# A minibinder against YtxJ, mutation by mutation

The target is the bacillithiol system redox-active protein YtxJ from Bacteroidota, or possibly one domain of it.

Target sequence: MTTEAGLADLIHRSYTVPCGIFKHSTRCSVSDMVKTRLEKRWQFTPDALEMYYLDLIRYRAVSNRIAEFFEVKHESPQLIVIKDGKVVYHNSHTAINAEELTQALTIGSE

Starting minibinder, 82 residues: NNPYIDALIDNGKELIKAYNEGDYDTASDLARSIRVLIRDIRAMYGHRLSRRVRRLIRIIRRRLIIVFRRYRIYLRLKRLNQ

The target's site combines the basic residues Arg27, Arg60 and Lys73 with a largely nonpolar patch formed by Cys28, Val30 and Met33. Ser29 adjoins this patch, while loops contribute His74, Glu75, Ser76, His93 and Thr94. The binder faces them mainly with its first two helices.

Nothing here has been measured; the structures and the effects on binding are all computed. Each variant is made from the running best and compared with it.

## A7L + D29A

In the binder's first helix, Ala7 grazes the target's Ser29, Val30 and Met33. In its second, Asp29 forms a salt bridge with target Arg60, hydrogen-bonds to His74 and rests against Ser76.

Predicted affinity falls sharply, and the starting design stays. The variant cannot be placed reliably on the target. Loss of the well-connected carboxylate is a plausible cause, though the leucine may contribute.

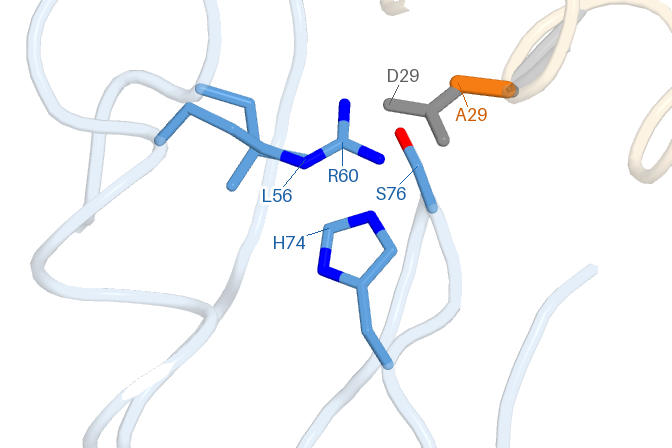
D29A overlaid on the earlier pose, with the old side chain gray, the new one orange, and target Leu56, Arg60, His74 and Ser76 blue. The close-ups each come from a single predicted structure, whose polar contacts are dashed; the text counts only contacts that most of the models share.

## N11D

Binder Asn11, in the first helix, hydrogen-bonds to both the side chain and backbone of target Ser29.

The variant ranks higher and becomes the running best. Asp11 lies against target Cys28 and Ser29 and hydrogen-bonds to the backbone of Ser29 and Val30. Backbone NH groups near the start of a helix are often free, and a carboxylate probably suits them better than a neutral amide.

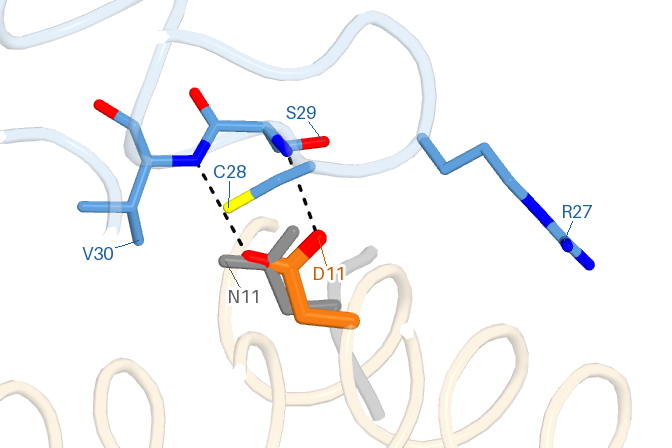
N11D beside target Arg27, Cys28, Ser29 and Val30.

## S33T + V36H

On the binder's second helix, Ser33 makes only glancing contact with target Cys28, Val30, Ser76, Pro77 and His93, while Val36 leans on His93.

Predicted affinity rises, and both mutations are kept. Thr33 fits against target Cys28 and Val30 and hydrogen-bonds to the Ser76 backbone; His36 retains the His93 contact. Threonine's methyl and hydroxyl appear to match this mixed surface, although neither mutation can be credited alone.

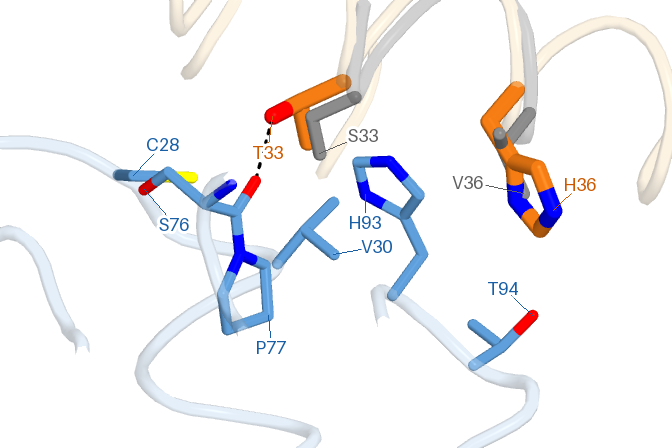
S33T + V36H with target Cys28, Val30, Ser76 and His93.

## E14Y

Glu14, in the binder's first helix, lies along target Arg27 and forms a salt bridge with it.

Predicted affinity is essentially unchanged, so Glu14 stays. Tyr14 contacts target Arg27 and Cys28, but binder Asp23 and Thr26 lose their hold on Arg27. The aromatic packing may roughly repay the lost interactions.

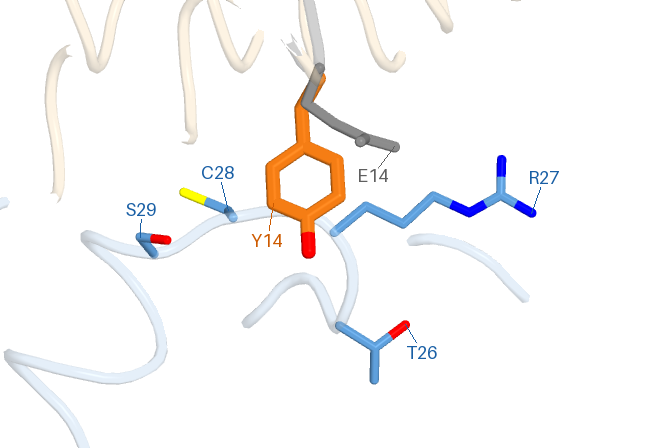
E14Y near target Thr26, Arg27, Cys28 and Ser29.

## H36V + D40I

Along the binder's second helix, His36 touches target His93, and Asp40 hydrogen-bonds to target Thr94.

This pair is inferior by the score and is dropped. Val36 still meets His93, Ile40 exchanges the hydrogen bond for simple contact with Thr94, and binder Leu37 no longer rests on target Val30. This end of the site may prefer polar partners.

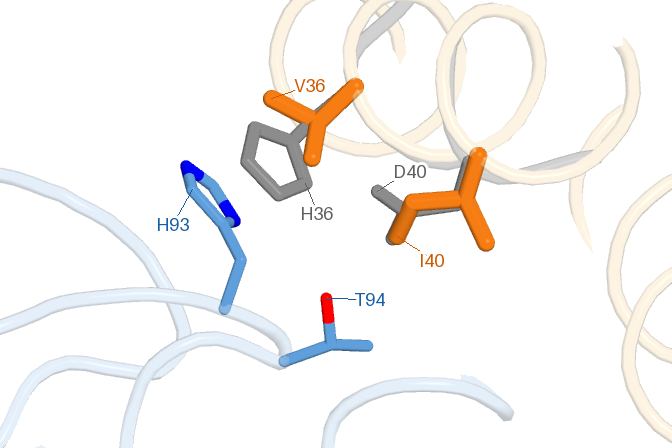
H36V + D40I opposite target His93 and Thr94.

## A7M + G22K

Binder Ala7 scarcely reaches target Ser29 and Val30. Gly22, in the loop after the binder's first helix, has no persistent target contact.

The mutations are predicted to strengthen binding, and both carry forward. Met7 spreads over target Ser29, Val30 and Met33, and binder Asp11 gains a hydrogen bond to the Ser29 side chain. Lys22 finds no steady partner. Better coverage of the nonpolar patch is the likelier explanation, but an effect of the loop change cannot be excluded.

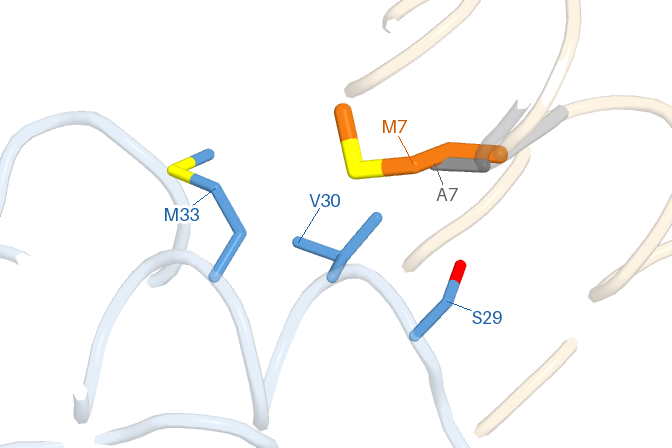
A7M with target Ser29, Val30 and Met33.

## E14M + E21R + D29H + L30M

Binder Glu14 and Glu21 both pair with target Arg27. On the binder's second helix, Asp29 engages target Arg60, His74 and Ser76, and Leu30 touches Cys28.

The variant ranks far lower and is discarded. No dependable bound arrangement emerges. Removing three carboxylates that face arginines, while adding another arginine, probably spoils the charge match, though the individual effects are unresolved.

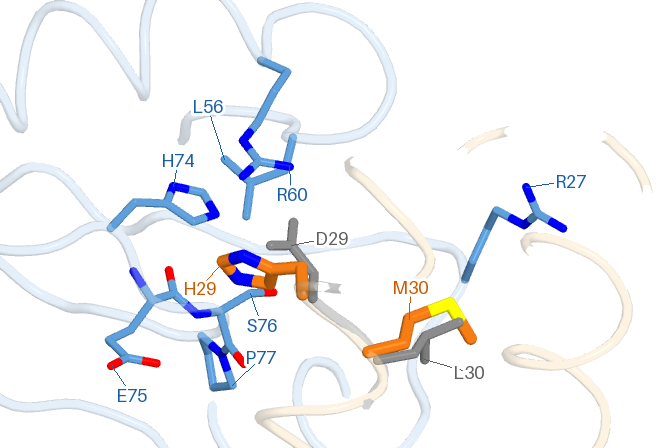
D29H + L30M superimposed on the earlier pose, with target Arg27, Arg60, His74 and Ser76.

## D10I + S28Q + R42E + Y45L

Asp10, in the binder's first helix, brushes target Ser29. Ser28, Arg42 and Tyr45, in its second, make no lasting target contact.

Predicted affinity is higher, and all four mutations enter the running best. Ile10 still only brushes Ser29, the other three remain unengaged, and binder His36 loses a hydrogen bond to target His93. The contacts do not explain the gain.

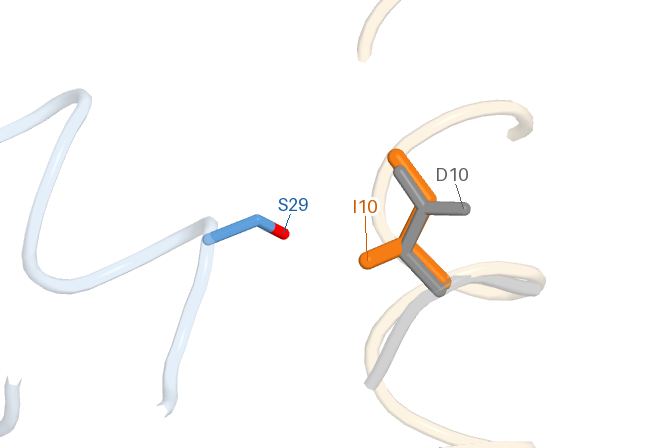
D10I next to target Ser29.

## E21F

Glu21, at the end of the binder's first helix, forms a salt bridge with target Arg27.

Predicted affinity falls, and the glutamate is retained. Phe21 makes no steady target contact, so the mutation apparently gives up a charge pair for nothing in return.

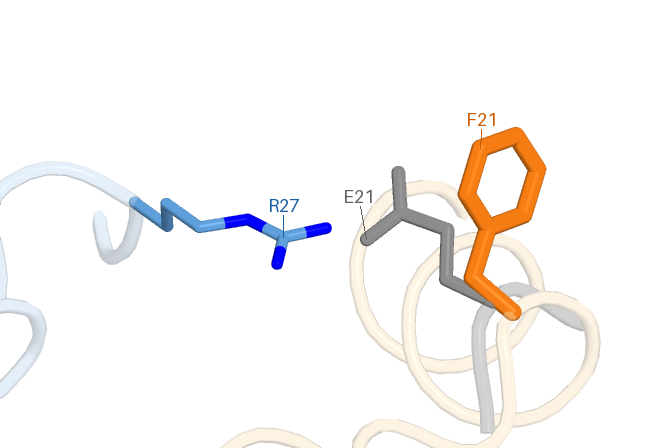
E21F and target Arg27.

## D23W

From the loop between the binder's first two helices, Asp23 also pairs with target Arg27.

The variant is far inferior by the score and is set aside. Trp23 lies against Arg27, but the salt bridge disappears, as does binder Thr26's contact with that arginine. Binder His36 regains its hydrogen bond to target His93. A bulky neutral ring seems a poor substitute for a compact charge here.

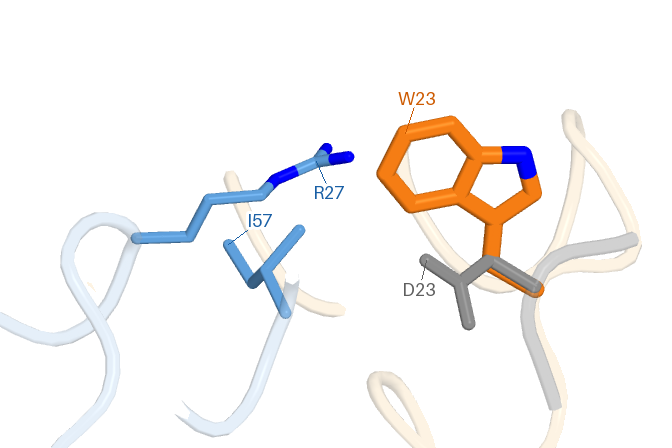
D23W with target Arg27 and Ile57.

## R32K + D40I

Arg32, on the binder's second helix, forms a salt bridge with target Glu75 while sitting near the like charge of Lys73. Binder Asp40 hydrogen-bonds to target Thr94.

Together the mutations are predicted to weaken binding, and neither is kept. Lys32 preserves the salt bridge and hydrogen-bonds to the backbone of target His74. Ile40 merely touches Thr94, and binder Asp25 loses its backbone hydrogen bond to target Arg60. Both variants containing D40I rank lower, which suggests a role for Asp40 without isolating it.

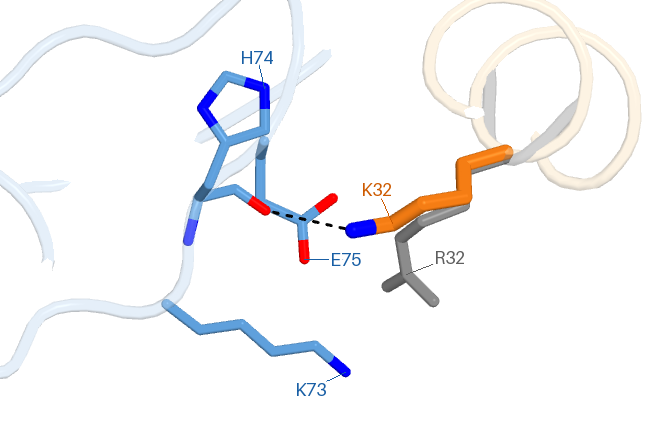
R32K beside target Lys73, His74 and Glu75.

## L37K

Leu37, in the binder's second helix, rests on target Val30.

Predicted affinity falls steeply, so leucine stays. The model finds no convincing complex, probably because lysine brings a charge against a nonpolar surface, where shedding water is costly.

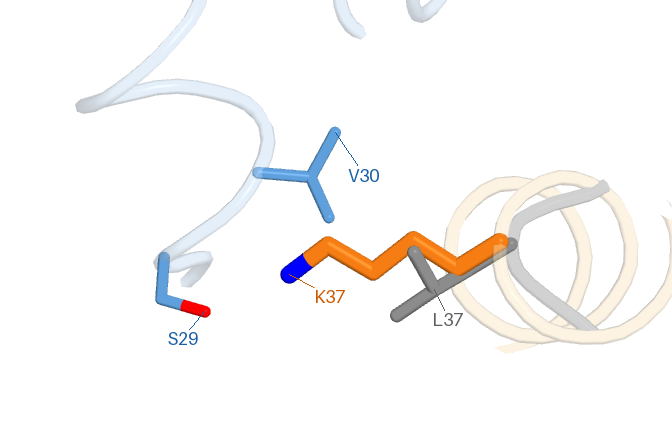
L37K placed on the earlier pose, with target Ser29 and Val30.

## D11M + T26I

Binder Asp11 touches target Cys28 and hydrogen-bonds to Ser29 and Val30. Thr26, on the binder's second helix, contacts target Arg27.

This variant ranks much lower and is not carried forward. Its position on the target is uncertain. Methionine cannot reproduce the aspartate's hydrogen bonds, a likely cause, although T26I may share responsibility.

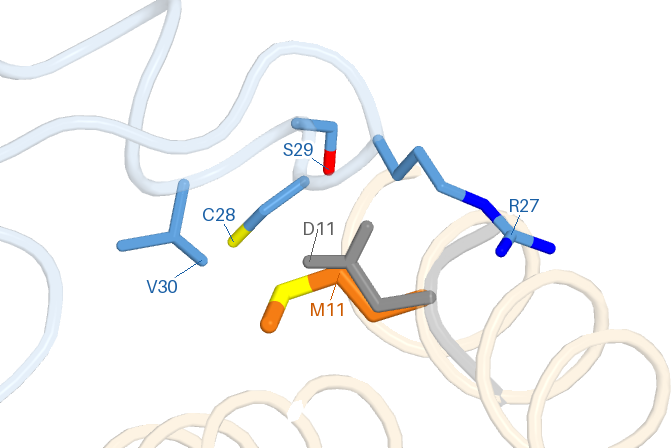
D11M overlaid on the earlier pose, with target Arg27, Cys28, Ser29 and Val30.

## D29K + R32Q

Binder Asp29 pairs with target Arg60 and contacts His74 and Ser76; binder Arg32 pairs with target Glu75.

Predicted affinity is far lower, and the running best stands. There is no trustworthy docked structure to inspect. Neither original salt bridge could survive, and Lys29 would presumably repel target Arg60.

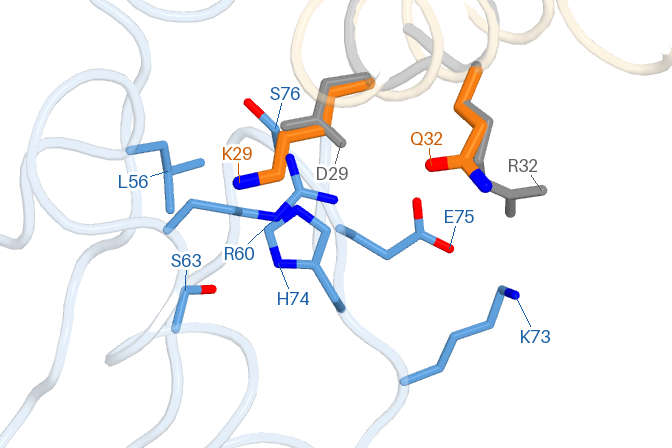
D29K + R32Q laid over the earlier pose, with target Arg60, Lys73, His74, Glu75 and Ser76.

## E14A + R32K

Binder Glu14 offers target Arg27 both packing and opposite charge, while binder Arg32 bridges to target Glu75.

The combination ranks lower and is dropped. Ala14 hardly reaches Arg27. Lys32 again engages target Glu75 and the His74 backbone, while binder Asp25 loses both its salt bridge and its backbone hydrogen bond to target Arg60. Reduced contact with either arginine could account for the result.

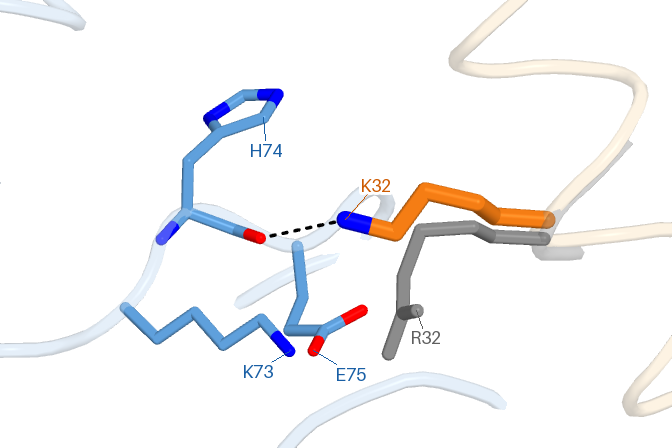
R32K with target Lys73, His74 and Glu75.

## E21N

This mutation puts a neutral amide in place of binder Glu21, a salt-bridge partner of target Arg27.

Predicted affinity is lower, and Glu21 remains. Like phenylalanine, asparagine makes no sustained target contact, suggesting that this position needs glutamate's charge, its reach, or both.

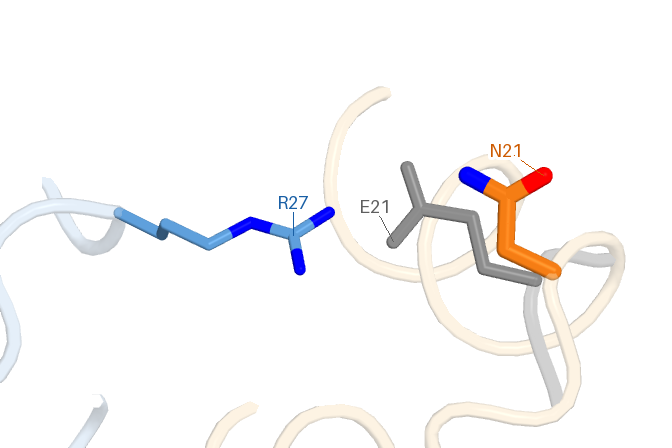
E21N and target Arg27.

## The final design

The overall best carries A7M + D10I + N11D + G22K + S28Q + S33T + V36H + R42E + Y45L. It ranks far higher than the starting design, and its interface is predicted with confidence.

Final sequence: NNPYIDMLIIDGKELIKAYNEKDYDTAQDLARTIRHLIRDIEAMLGHRLSRRVRRLIRIIRRRLIIVFRRYRIYLRLKRLNQ

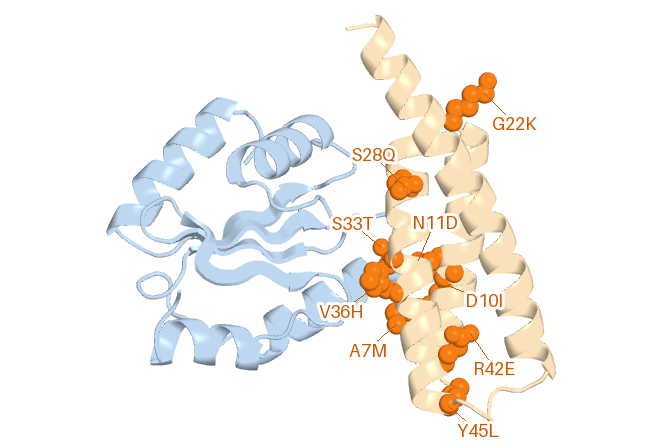
The final complex, with the target pale blue, the binder pale orange, and side chains that differ from the start as orange spheres.

## What YtxJ wants from a binder

The predictions favor acidic side chains around the target's arginines: binder Glu14, Glu21 and Asp23 at Arg27, and Asp25 and Asp29 at Arg60. Single mutations support Glu21 and Asp23, whereas position 14 tolerates tyrosine. Every variant lacking Asp29 ranks far lower, though each carries other mutations too.

Around target Cys28, Ser29 and Val30, the predictions favor an aspartate at binder position 11 to accept backbone hydrogen bonds, and a nonpolar side chain such as leucine at 37. Evidence from combined mutations also supports a long hydrophobe at 7, threonine at 33, and polar His36 and Asp40 facing target His93 and Thr94.

The changes to avoid, by these predictions, are stripping the binder's acidic groups, facing the target's arginines with positive charges, and placing a charge at binder position 37, against target Val30.